# Nanobody variants against an alphaproteobacterial isomerase

A phenylalanine set among prolines and leucines marks this site on the target, an isomerase from Alphaproteobacteria. The binder is a 115-residue nanobody. All structures and effects on binding here are computed estimates, not measurements.

Target sequence: MQIPVYLVDAFADKPLTGNPAAVCPLDRWLPDAVMQSIAAEMNQSETVFFVPRGEGAGTETHRECDVRWFTPTREVDMIGHATLAAGHLLLNRLAPALEEIRFFSSSAEMSVHRENGLLKLQMPALLPAAVEEPDGLSQALGAKPQQVLAAKHYLAVFENADDVLRLRPDFDVLSKLPLPAVIVTAKSQGEDDFVSRFFAPANGVPEDSVSGVAHCCLATFWSSRLGKQQLRGRQLSSRGGTVLCHHDGAKVVLGGNAVVTLEGRISF

Starting design: QLQLVESGGGLVQAGGSMRLSCAASRNTFLVQIGWHRQAPGKQRELVAKIFYLGAAIADSVKGRFTISRDNTKNTVYLQMNSLKVEDTAVYYCAAENWLTGEEYWGQGTQVTVSS

Numbering runs sequentially along each chain rather than by an antibody scheme, and residues belong to the binder unless marked as the target's. Each round modifies the best design so far and is compared with it.

1. True or false: changing F to Q at position 29 and Y to S at position 52 weakens binding? True, predicted binding is far weaker. In CDR1, F29 rests against target L26 and D27, while Y52 in CDR2 fills a hydrophobic pocket that includes target F50, L90 and L94. The variant cannot be placed reliably. Losing aromatic packing is a plausible cause, but neither change is tested alone.

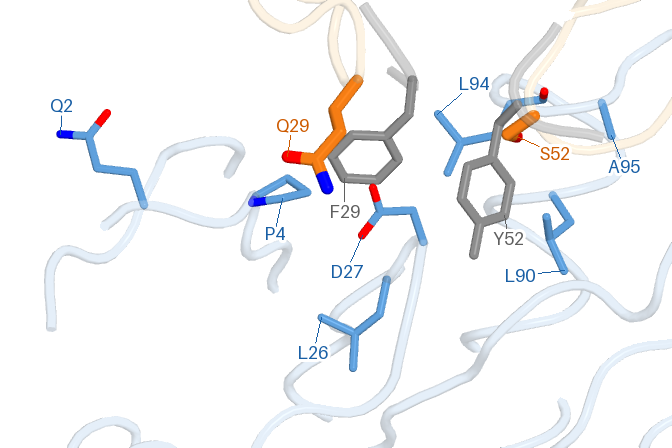
Y to S at 52 and F to Q at 29, overlaid on the earlier pose near target L26, D27 and L94, with old side chains gray, new ones orange and target residues blue. Here and below, any dashes link polar atoms that lie close in one sampled model; the text goes by what most predictions agree on, which may be fewer bonds.

2. Is there any binding penalty from W to Y at position 98? None; the prediction is a bonus, and the change stays. This CDR3 residue leaves target P4 and Y6 for target L94, and L99 gains contact with target Y6. The smaller ring may make room for its neighbour, outweighing a lost hydrogen bond from Q32 to the target R93 backbone.

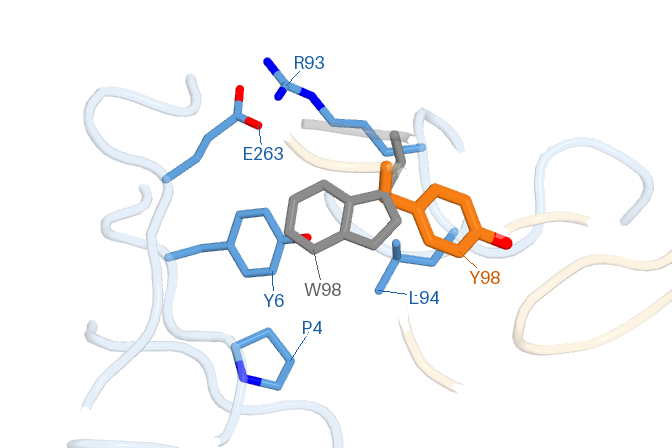
W to Y at 98, with target P4, Y6 and L94.

3. Would L to T at position 30 be a step backward? Yes, modelled binding worsens. Threonine keeps this CDR1 position against target P4 and adds target P25, but L99 loses target Y6. The cost may therefore be indirect.

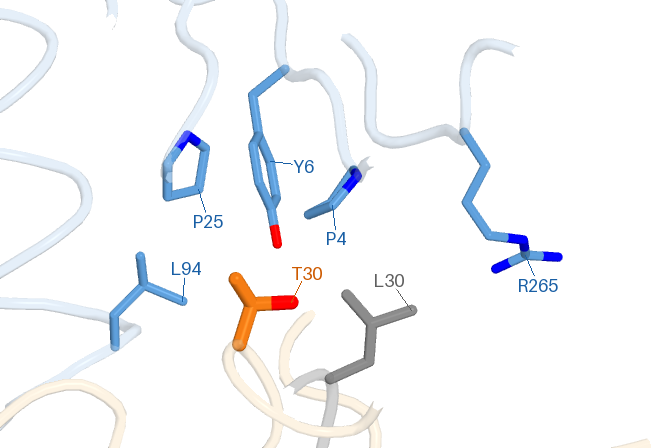
L to T at 30, with target P4, Y6 and P25.

4. With F to Y at position 51, would the complex be more or less stable? More stable, by prediction, so Y51 is carried forward. Either ring lies against target loop residues P96 and A97, and the contacts do not explain why the added hydroxyl helps.

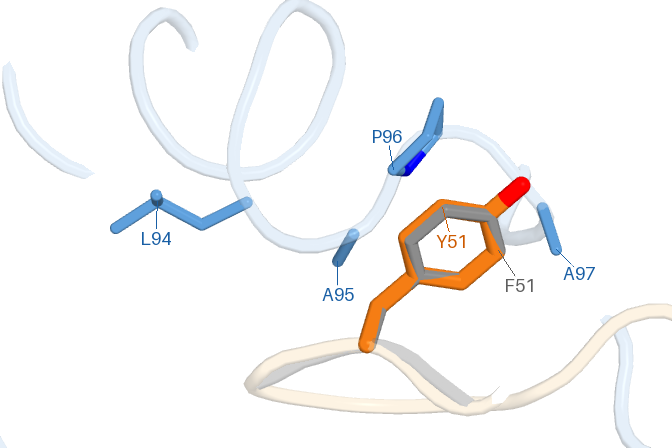
F to Y at 51, beside target P96 and A97.

5. If we swap L to N at position 30, does the binder hold on any differently? Yes, it is predicted to lose much of its hold. Leucine's contact with target P4 gives way to a faint touch on target R265. L53 also loses a backbone hydrogen bond to target L94, and L99 leaves target R265, suggesting a disturbance across several loops.

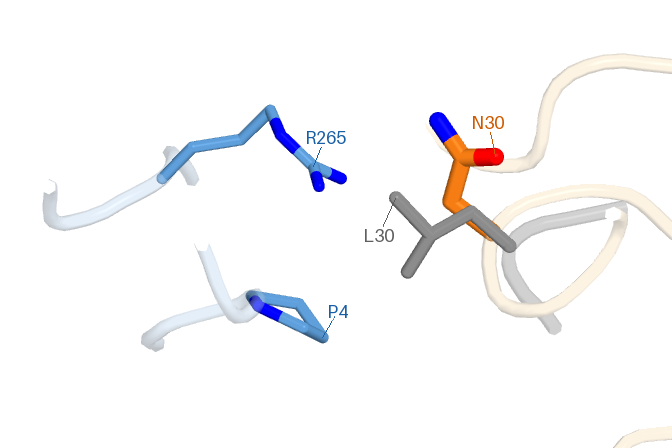
L to N at 30, with target P4 and R265.

6. How would G to L at position 54 change the interaction? It is expected to weaken it greatly. This CDR2 glycine only grazes target R63 and L98, and the variant has no dependable pose. Leucine may be too bulky here, or the loop may need glycine's backbone freedom.

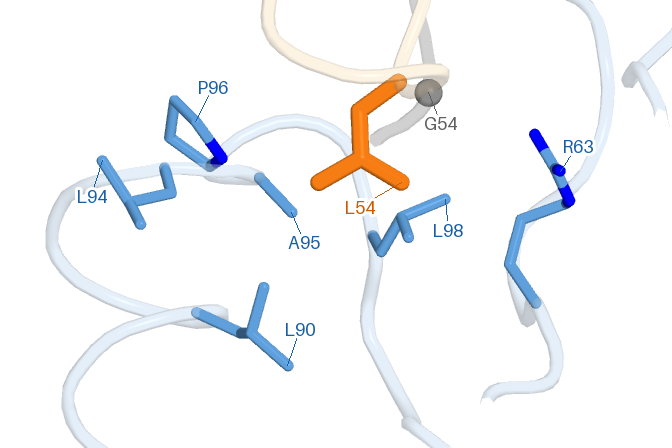
G to L at 54, overlaid on the earlier pose near target R63 and L98.

7. True or false: Y to F at position 52 makes a weaker binder? False; predicted binding barely shifts, and Y52 stays. Phenylalanine fills the same pocket and keeps the backbone bond with target L94, but lacks tyrosine's hydrogen bonds to the backbone of target L26 and F50. The ring seems to matter most, although new contacts from I50 and L53 may compensate.

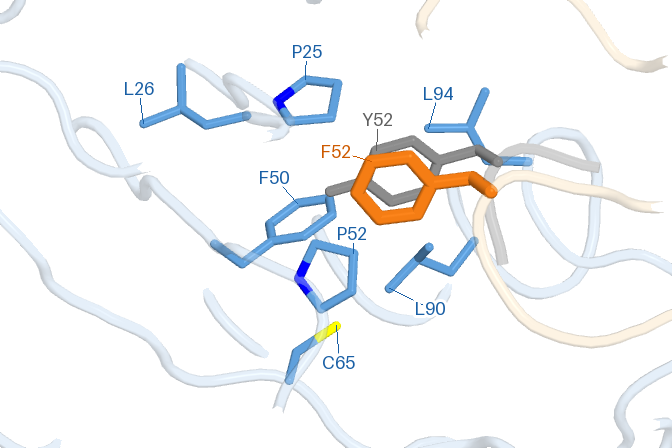
Y to F at 52, among target L26, F50, L90 and L94.

8. Does Y to I at position 52 carry a binding penalty? Yes, a large predicted one, and the binder's placement becomes uncertain. Since phenylalanine is tolerated while isoleucine is not, the pocket around target F50 and L90 probably needs the reach and flat shape of a ring as well as hydrophobicity.

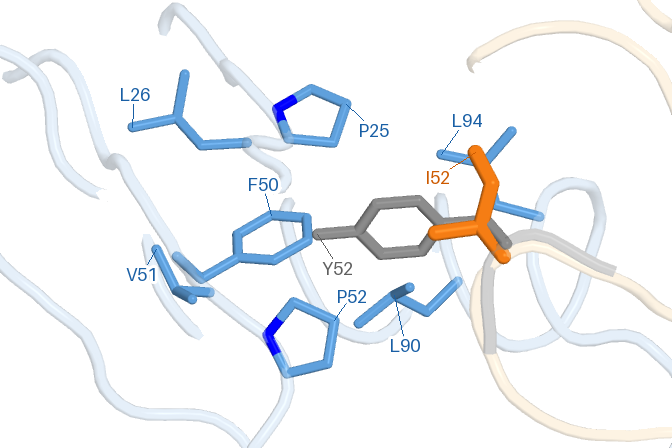
Y to I at 52, overlaid on the earlier pose among target P25, F50 and L90.

9. Would L to G at position 30 set the binder back? Yes, computed binding worsens sharply. Glycine gives up target P4 and only skims target Y6 and E263. The binder shifts, Y51 and L99 lose contacts, and R26 approaches target R265, where the positive charges may repel.

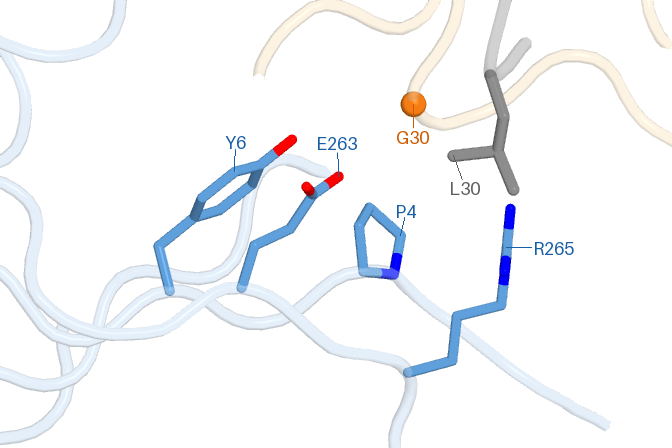
L to G at 30, with target P4, Y6, E263 and R265.

10. Would N to D at position 97 leave the complex more or less stable? More stable in the model, and the change is kept. Asparagine in CDR3 hardly reaches target R265, whereas aspartate forms a salt bridge with it. The two are similar in size, so the negative charge likely supplies the gain.

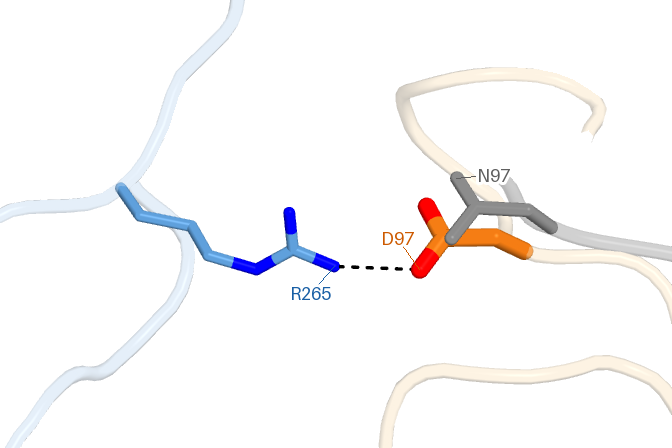
N to D at 97, beside target R265.

11. With F to I at position 29 and D to Q at position 97, does the binder hold on differently? Yes, its predicted grip loosens. I29 keeps target L26 and D27 but loses target P4. Neutral Q97 gives up the salt bridge, and L99 leaves target G264 and R265. Round 10 suggests that the missing charge contributes, though the two changes are not separated.

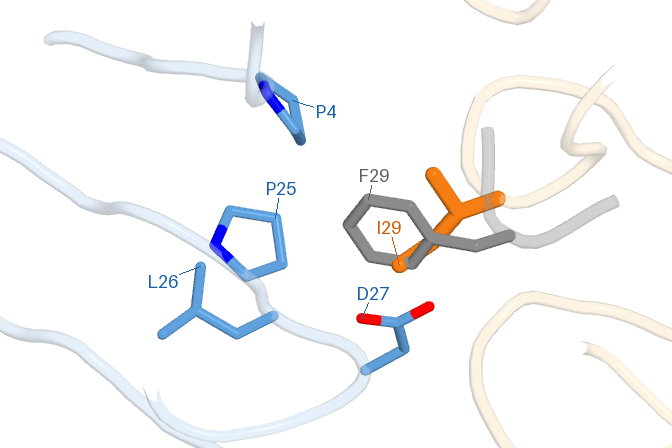
F to I at 29, with target P4, L26 and D27.

12. How would L to Q at position 30 affect the interaction? The model suggests little difference, so leucine stays. Glutamine retains contact with target P4 and adds a hydrogen bond to target R265, while F29 loses target P4. The gain and loss may cancel.

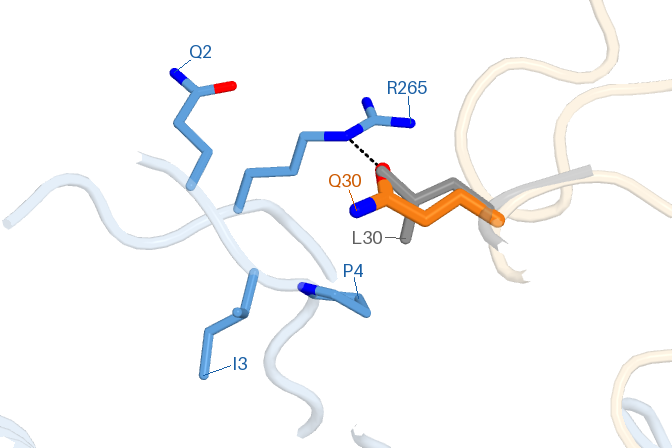
L to Q at 30, with target P4 and R265.

13. True or false: L to D at position 30 with L to I at position 53 weakens binding? True, and by a wide predicted margin. D30 trades target P4 for a salt bridge with target R265, already D97's partner. In CDR2, I53 trades target R63 for target A95. Neighbouring negative charges or isoleucine's branching could be responsible, but the contacts do not settle it.

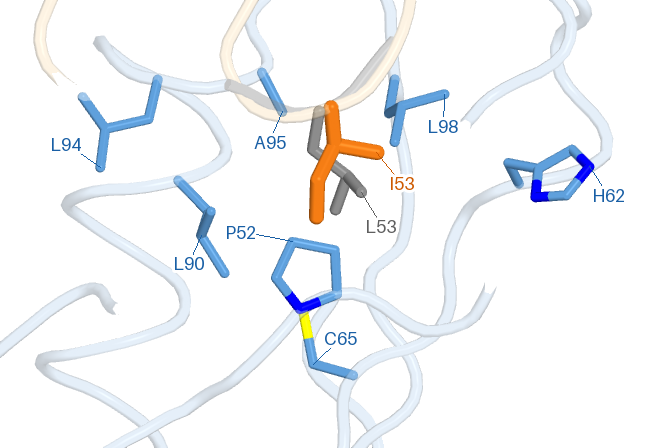
L to I at 53, with target P52, A95 and L98.

14. Any binding penalty from Y to H at position 98? None is predicted, and no bonus either, so Y98 remains. Histidine exchanges contact with target L94 for packing against target R93 and a hydrogen bond to target Y6. A smaller polar ring apparently serves about as well.

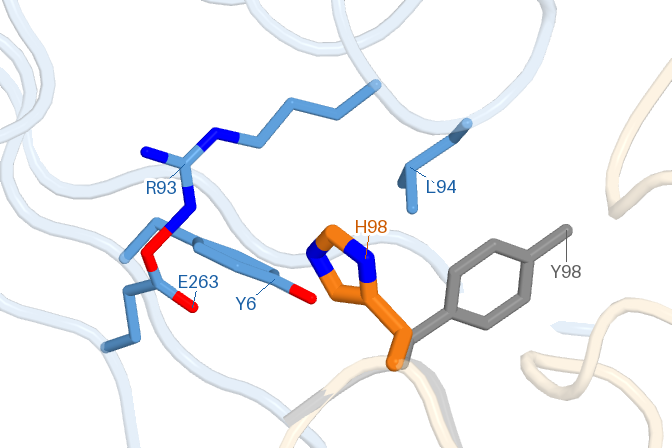
Y to H at 98, with target Y6, R93 and L94.

15. Would L to N at position 30 with L to I at position 99 be a step backward? No, it is a predicted step forward, and both are kept. In CDR3, I99 retains leucine's contacts with target Y6, E263, G264 and R265 and adds target P4, which N30 now only brushes. Isoleucine may cover for the packing lost at 30. However, D97 is also new since asparagine's poor showing in round 5, so the credit cannot be assigned.

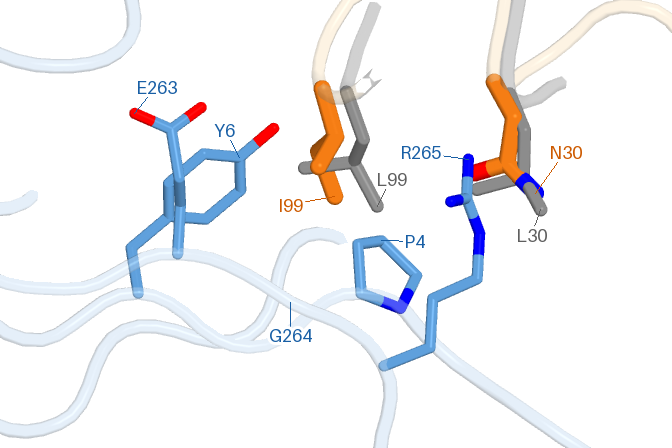
L to I at 99 and L to N at 30, with target P4, Y6 and R265.

16. With I to V at position 99, is the complex more or less stable? Less stable, as modelled. Valine is one carbon shorter and keeps only target G264 from isoleucine's contacts. It seems too small to span these target strands.

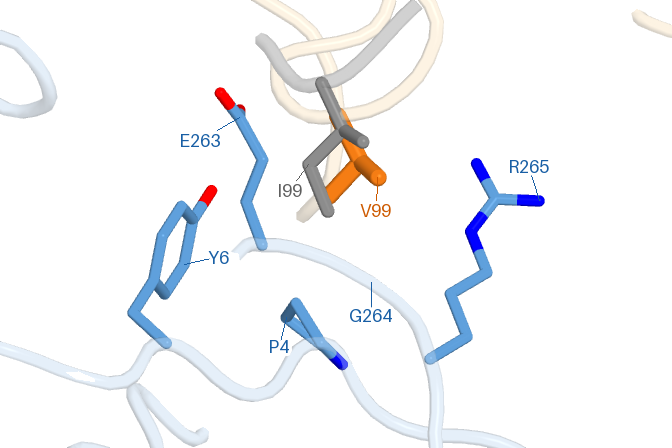
I to V at 99, with target P4, Y6 and G264.

17. If we swap Y to I at position 98, does the binder's hold change? Yes, it is expected to weaken. Isoleucine keeps target L94 but exchanges target R93 for target P4, while Q32 regains its bond to the target R93 backbone. A modest polar ring may fit here better than either a branched chain or bulky tryptophan.

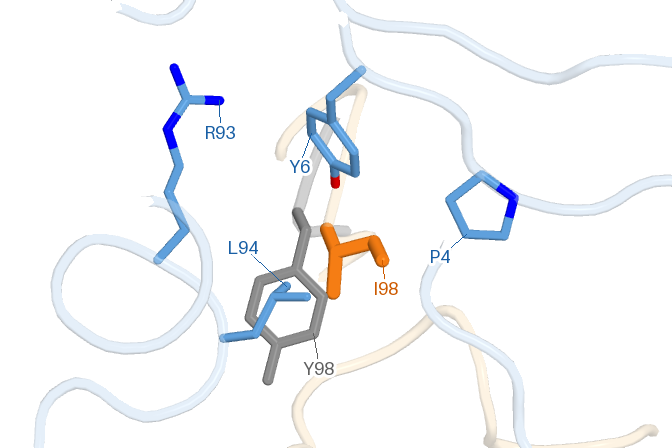
Y to I at 98, with target P4, R93 and L94.

The best design overall comes from round 15 and is predicted to bind far better than the start. It carries N30, Y51, D97, Y98 and I99.

Final design: QLQLVESGGGLVQAGGSMRLSCAASRNTFNVQIGWHRQAPGKQRELVAKIYYLGAAIADSVKGRFTISRDNTKNTVYLQMNSLKVEDTAVYYCAAEDYITGEEYWGQGTQVTVSS

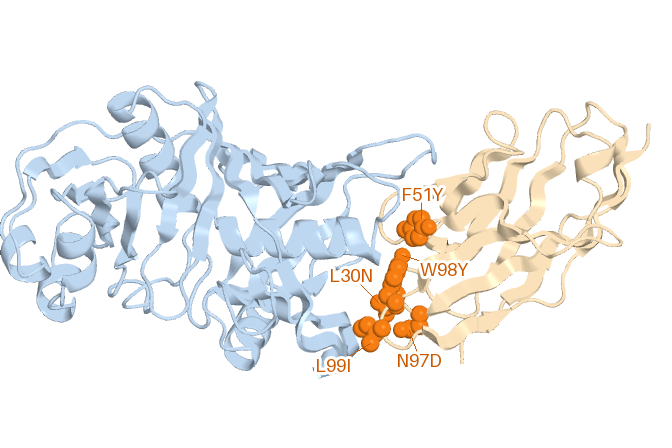
The final complex, with the target pale blue, the binder pale orange and side chains that differ from the start as orange spheres.

For this target, the predictions favor an interface carried mainly by CDR2 and CDR3. In CDR2, they call for tyrosine or phenylalanine at 52 in the hydrophobic pocket, tyrosine at 51 against target P96 and A97, and glycine at 54. In CDR3, they prefer aspartate at 97 facing target R265, tyrosine or histidine at 98 beside the target helix, and isoleucine at 99 across the strands. F29 and L53 add packing, though neither is tested alone.

The predictions disfavor isoleucine at 52 or 98, leucine at 54 and valine at 99. Position 30 appears to depend on its surroundings: leucine and glutamine do comparably, while threonine, glycine and asparagine each cost predicted binding as single changes. Asparagine fares well there only in a design that also has D97 and I99.